Student: The target is the sulfurtransferase TusA from Alphaproteobacteria: MKDSVENYEIILDTSGTECPIPVLKARRLTSTLKDGTIVKIIATDPLAEADFQHYCSQSNYEYLSCHKQNGKIIIRYKFKNI

The starting antibody Fv is: VH: QVQLQESGPGLVKPSETLSLTCTVSGFTDDDYNIHWVRQAPGKGLEWLGVIDTYGLADYNTPFTSRLTISVDTSKNQFSLKLSSVTAADTAVYYCARLNTGYQDHWGQGTLVTVSS VL: EIVLTQSPDFQSVTPKEKVTITCRASQSVGYLLHWYQQKPDQSPKLLIKHISELVSGIPSRFSGSGSGTDFTLTINSLEAEDAATYYCQQGVVDPYTFGQGTKLEIK

This is the structural model for those sequences.
């Protein structure tokens, strides 16, 4: 039997906050997530890309992408429960 | 063994501040969230707010002007203060670790009565 | 804020019956939808997490299903100790919210 969470996205909107708040909110979320969940971060802090690359590296999560859309920074990574 | 225990006065006068403490023990991790939930007699569960061990708190909207949640990690204590209370704030107050990857942990709850 | 609306508010039930409780969310909650049981004078107890994952120690007569905004808790063969109030809860968006509760009583 296989859990079908590979395509689930959980969206965390951190707009209007600055370092370190976006990453702290992402850490708070992890207690609720299934392994393999894609987390989509919406951010307005220009440091968010670097902050989340570091967060994923330190946590051994898979960093997937970052792009800008409508004045926002959209980051996606895969949560791993290890 | 994980334990959460609420403590504080059981009776508070109207217009005063309700103050509660949640003492936690037995957690093996140092990065977790504590939620406060209350239940008026005969009513449903009402989420009040959350704080993490980094001190980042978020509150339910109706309470943003009256509620403060804080943490003292050196004492493993989480505090709740609700100002300007009325009879509507009479409830059982719980602290809890919710939405963990394995299972929740709830305190036993403490009844706070707001009465003259 | 995400509003969770349960149905029914109250049900008087006979042992051995199948009981179904629904929870409708005002917007999608993904898989972060959970079910709690609360017996009189007790703290709430988590029954089902992530829509359908039965918590360790919870009897297999309990099950959860649903997706998007519509979720269901089922008790396949009610037992007397299942008389309690049941809540759905979402944990995807602050403020976290509970449904208004469904009270089950034994006839």

Where do they meet?

Tutor: Mainly along the target's helical stretch from L24 to T32, and at nearby Y8, I10, L33, K34 and T37. Target residues have no prefix, H: and L: mark the antibody's heavy and light chains, and numbering is sequential along each chain. Every structure and outcome here is a computed prediction, untested by experiment.

Student: What does L:Y31R do in the first round?

Tutor: It is expected to hurt badly. In CDR-L1, the tyrosine lies against Y8, I10, L33, K34 and T37, hydrogen bonding to T37 and the K34 backbone. With arginine, the complex cannot be modelled reliably. Losing the ring and putting a positive charge near K34 are plausible causes.

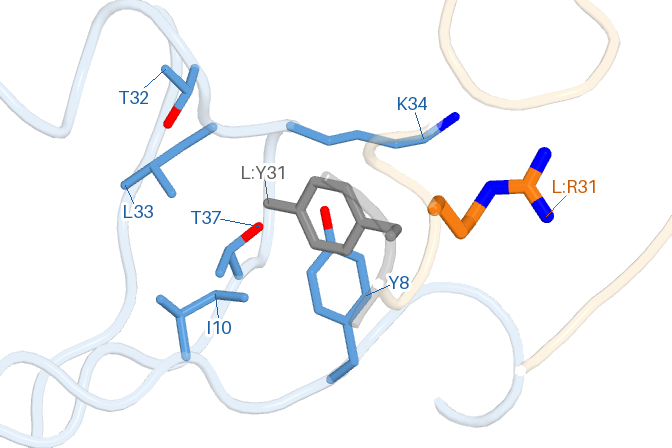
L:Y31R is shown with the old side chain gray, the new one orange, and target residues including Y8, I10, K34 and T37 blue. Here and below, any dashes link polar atoms that lie close in one sampled model; the discussion ignores those that don't recur across predictions.

Student: What about H:N99K/H:T100L in CDR-H3?

Tutor: The pair is about level by the score. Both original residues graze the helix end, whereas lysine rests against S31 and leucine against T32. The closer contact brings no evident benefit, so the start remains the current lead.

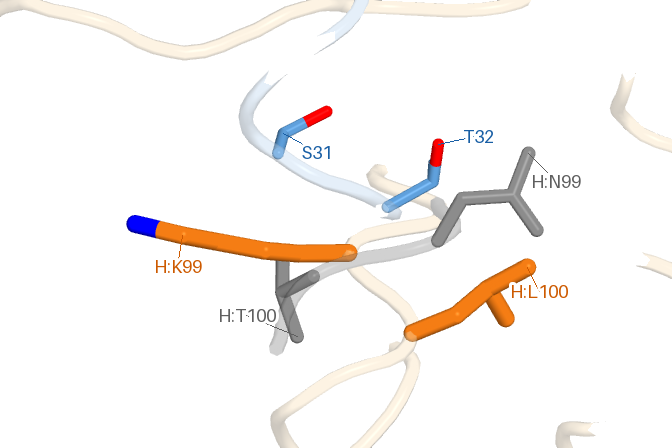
H:N99K/H:T100L is shown with target S31 and T32.

Student: And H:Y54F in CDR-H2?

Tutor: Little change is expected. Either ring leans on R27, suggesting that the hydroxyl adds little here. Tyrosine stays.

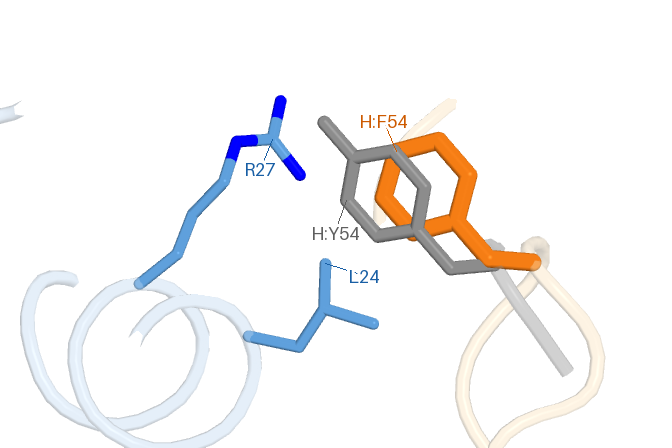
H:Y54F appears beside target L24 and R27.

Student: How does H:D52K/L:V92T fare?

Tutor: It is far inferior by the score. The CDR-H2 aspartate only brushes R28, while the CDR-L3 valine sits against I10. The variant has no trustworthy placement on the target. Lysine might repel R28, and polar threonine might suit I10 less, but their effects cannot be separated.

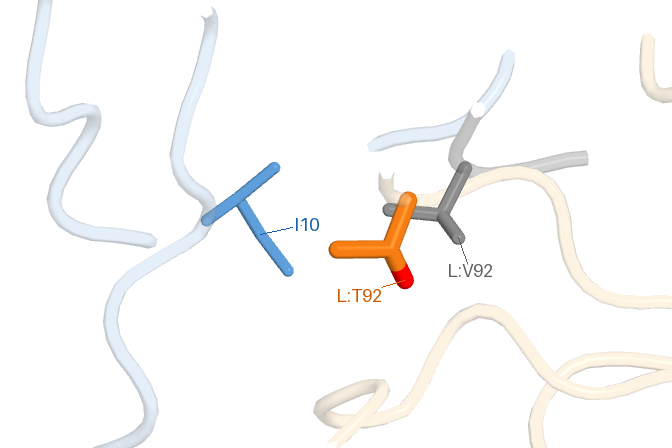
L:V92T is shown with target I10.

Student: What happens with H:G101R?

Tutor: It is expected to help, and becomes the current lead. Glycine in CDR-H3 offers just a backbone hydrogen bond to the S31 backbone. Arginine keeps that, lies against S31 and N81, and hydrogen bonds to N81 and the T30 backbone. H:D52 also settles against R28. The long side chain probably pays by reaching polar partners that glycine cannot.

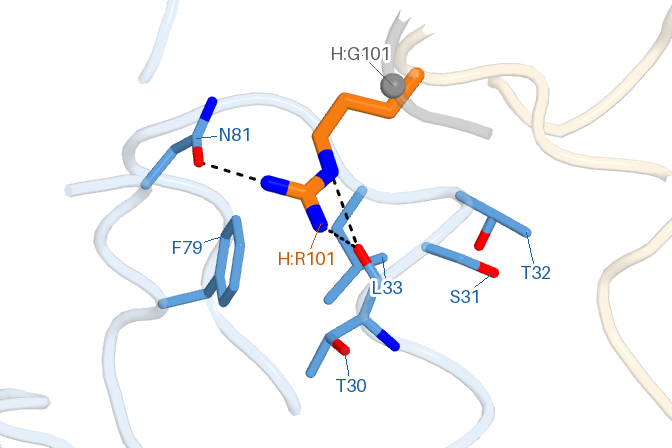
H:G101R appears among target residues including T30, S31, F79 and N81.

Student: And H:L56S?

Tutor: By the score, it is inferior to the current lead. This CDR-H2 leucine covers L24 and R28, with a hydrogen bond from its backbone to R28. Serine hydrogen bonds to R28 but gives up the packing. New polar contacts elsewhere, including a salt bridge from L:D94 to K25, apparently cannot replace that nonpolar cover.

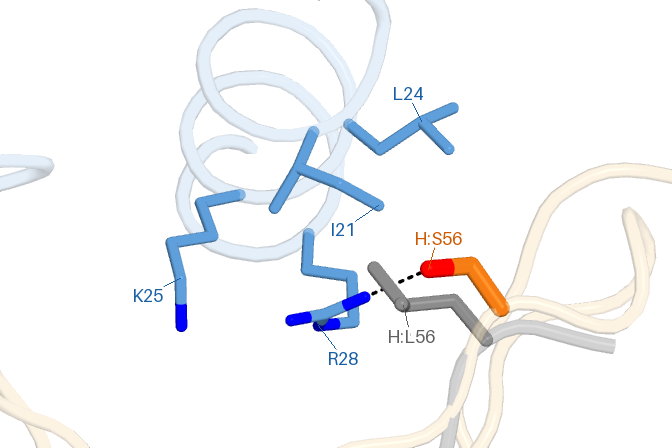
H:L56S is shown with target I21, L24, K25 and R28.

Student: What comes of H:T100N/L:Y31W?

Tutor: Together they are expected to hurt greatly. Asparagine gains a backbone hydrogen bond to S31, which threonine only skims. Tryptophan, however, keeps just the Y8 contact from the tyrosine's network, and H:R101 loses its packing against N81. A poor fit of the larger ring seems likely, though neither substitution is tested alone.

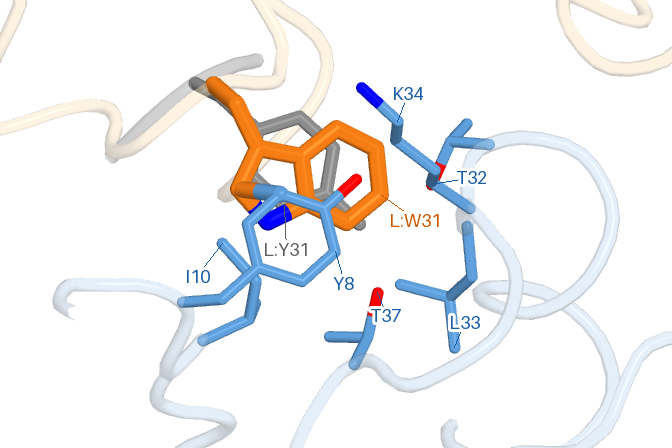
L:Y31W appears with target residues including Y8, I10, K34 and T37.

Student: What about its neighbour, L:G30V?

Tutor: This variant is superior by the score, so valine is carried forward with H:R101. Glycine scarcely reaches I10, whereas valine nestles against both Y8 and I10, plausibly covering exposed hydrophobic surface. Elsewhere, H:L56 gains contact with I21, and H:N33 packs against R28 as H:D52 ceases to.

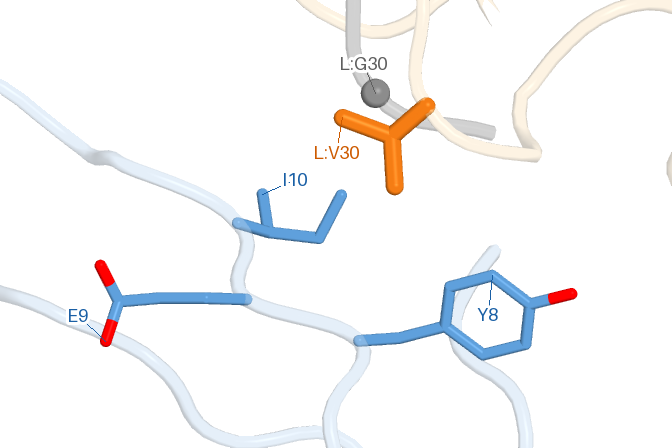
L:G30V is shown beside target Y8, E9 and I10.

Student: How does the round with L:G91S/L:D94E go?

Tutor: The pair is expected to help, and both join the current lead. In CDR-L3, serine meets T32 where glycine has no lasting contact, and glutamate preserves the aspartate's salt bridge to R28. H:R101 now engages the T30 side chain instead of its backbone, while L:Y31 loses L33. Filling space by T32 or lengthening the acid could explain the gain, but the credit cannot be divided.

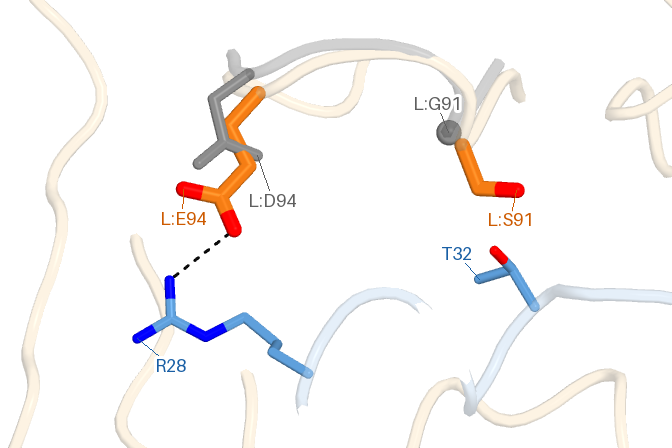
L:G91S/L:D94E appears with target R28 and T32.

Student: And H:R101D/L:Y31D?

Tutor: That combination is inferior by the score. H:D101 hydrogen bonds to N81 but lacks the arginine's contacts with T30, S31 and F79. L:D31 merely grazes Y8 and K34, without the tyrosine's hydrogen bonds. Both aspartates seem too short for these surfaces, though either could account for most of the loss.

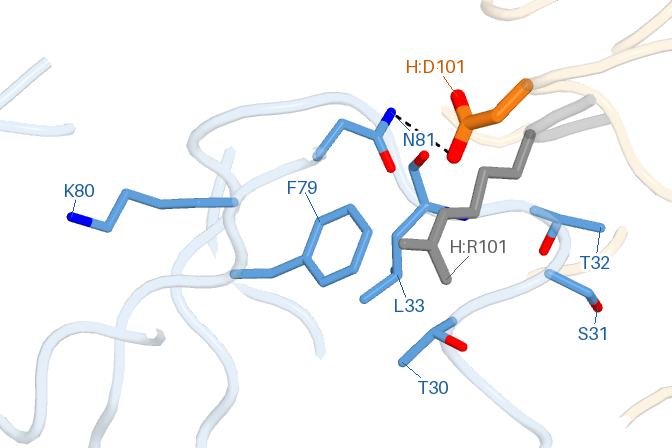
H:R101D is shown among target residues including T30, S31, F79 and N81.

Student: What does H:D31E do in CDR-H1?

Tutor: It is expected to make little difference. Both acids form a salt bridge with R27, so the extra length seems unnecessary, and aspartate stays.

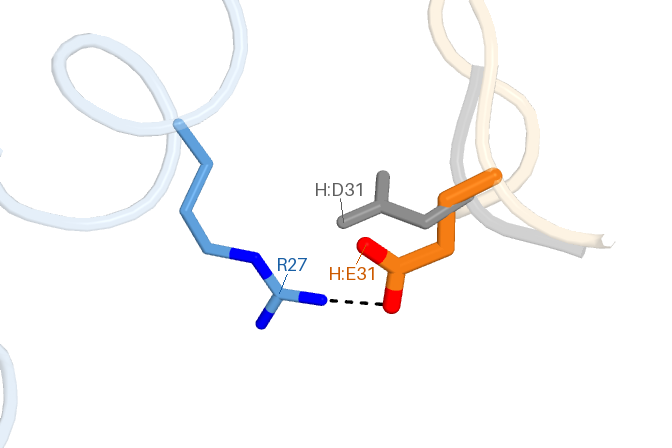
H:D31E appears beside target R27.

Student: What about L:V92F?

Tutor: It is expected to hurt. In the current lead, valine hardly meets I10. Phenylalanine presses against it, and L:Y31 regains L33, but H:R101 loses its packing against T30. The bulk may shift the fit elsewhere, although the contacts give no clear explanation.

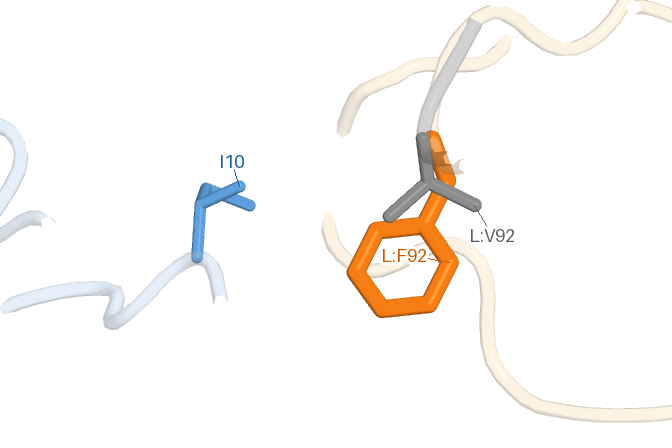
L:V92F is shown with target I10.

Student: And L:H50Q in CDR-L2?

Tutor: Glutamine is inferior by the score. Like histidine, it hydrogen bonds to the T32 backbone and rests on K34, so the local contacts do not explain the result. The cost may be indirect, since H:R101 lets go of T30 and H:N99 draws away from S31.

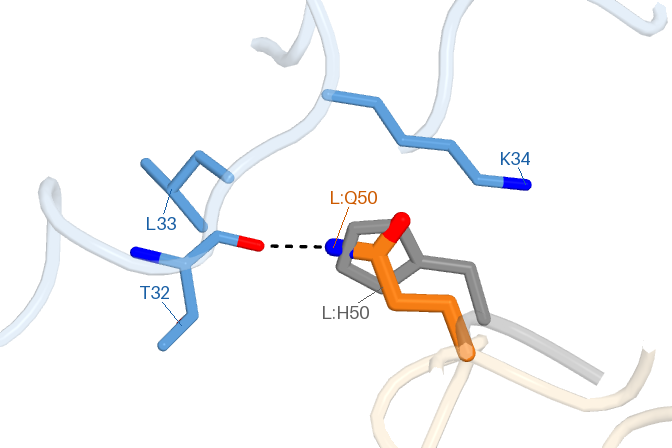
L:H50Q appears with target T32, L33 and K34.

Student: How does H:N99R compare?

Tutor: It is expected to hurt severely. Asparagine fits against S31, while arginine only skims it. H:T100 also loses its hydrogen bond to the T32 backbone, and the H:R101 bond moves from the T30 side chain to its backbone. Lysine is tolerated here alongside H:T100L in the starting design, so charge alone is a doubtful cause. Arginine's broad tip may disturb this version of the loop.

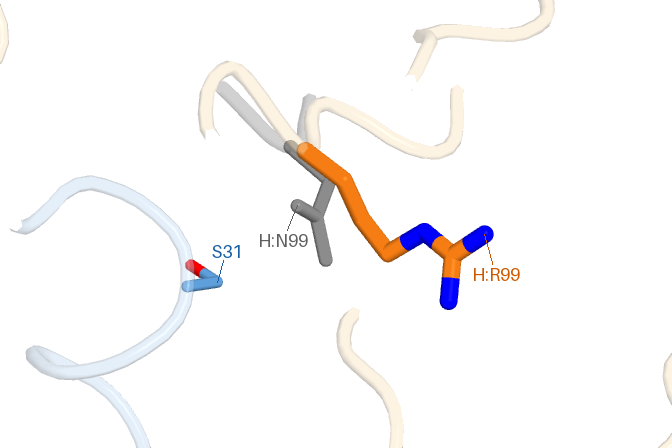
H:N99R is shown beside target S31.

Student: What happens with H:Y54Q?

Tutor: The score is essentially unchanged. Tyrosine now contacts L24 and R27 and hydrogen bonds to R27, while glutamine keeps only L24. Taken with the phenylalanine variant, this suggests a tolerant position. The current lead stands.

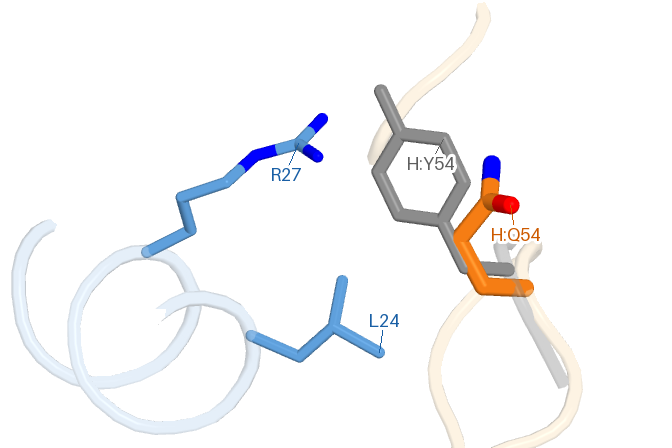
H:Y54Q appears with target L24 and R27.

Student: And H:D31N/H:A57T?

Tutor: The pair is expected to be roughly neutral and is not kept. Asparagine gives up the salt bridge to R27, and H:Y54 stops packing there too. In CDR-H2, alanine and threonine alike only brush R28. Contacts with R27 therefore seem to matter little.

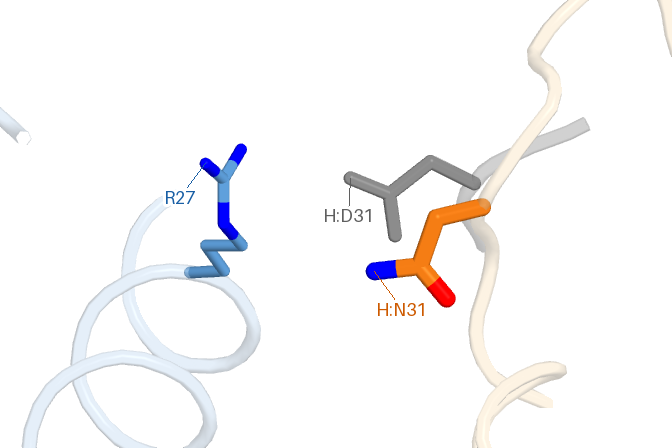
H:D31N is shown beside target R27.

Student: What about L:Y96M?

Tutor: It roughly ties with the current lead by the score. The CDR-L3 tyrosine has only glancing contact with S31, and methionine has no consistent target partner, so there is probably little to lose. Tyrosine stays.

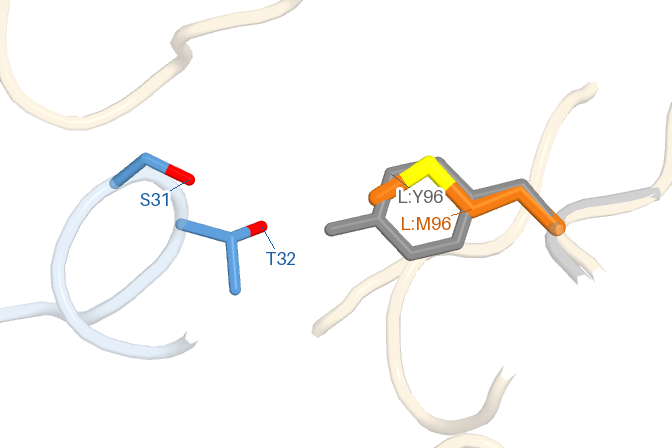
L:Y96M appears with target S31 and T32.

Student: Which design is best overall?

Tutor: The one carrying H:G101R/L:G30V/L:G91S/L:D94E. It is far superior to the start by the score, and its interface is predicted with confidence. Its sequence is: VH: QVQLQESGPGLVKPSETLSLTCTVSGFTDDDYNIHWVRQAPGKGLEWLGVIDTYGLADYNTPFTSRLTISVDTSKNQFSLKLSSVTAADTAVYYCARLNTRYQDHWGQGTLVTVSS VL: EIVLTQSPDFQSVTPKEKVTITCRASQSVVYLLHWYQQKPDQSPKLLIKHISELVSGIPSRFSGSGSGTDFTLTINSLEAEDAATYYCQQSVVEPYTFGQGTKLEIK

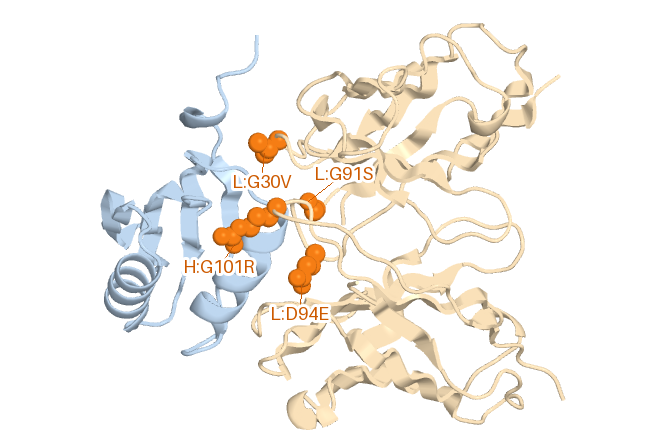
The whole final complex is shown with the target pale blue, the binder pale orange, and side chains that differ from the start as orange spheres.

Student: So what does this target want from a binder?

Tutor: The predictions favor hydrophobic cover over Y8 and I10, supplied by L:V30 and L:Y31, with the tyrosine also hydrogen bonding to T37 and the K34 backbone. At the helix end, they favor a long hydrogen bond donor, H:R101, reaching T30 and N81, with compact H:N99 at S31 and L:H50 between T32 and K34. Small L:S91 at T32 and acidic L:E94 are supported as a pair. Along the helix, they favor nonpolar H:L56 over I21 and L24, while the acids H:D52, H:D58 and L:E94 surround R28.

They argue against replacing L:Y31 or L:H50 with the residues tried, shrinking H:L56 to serine, enlarging L:V92 to phenylalanine or putting arginine at H:N99. A positive charge at H:D52 is suspect, though seen only in a pair. H:D31, H:Y54 and L:Y96 appear to leave room for variation.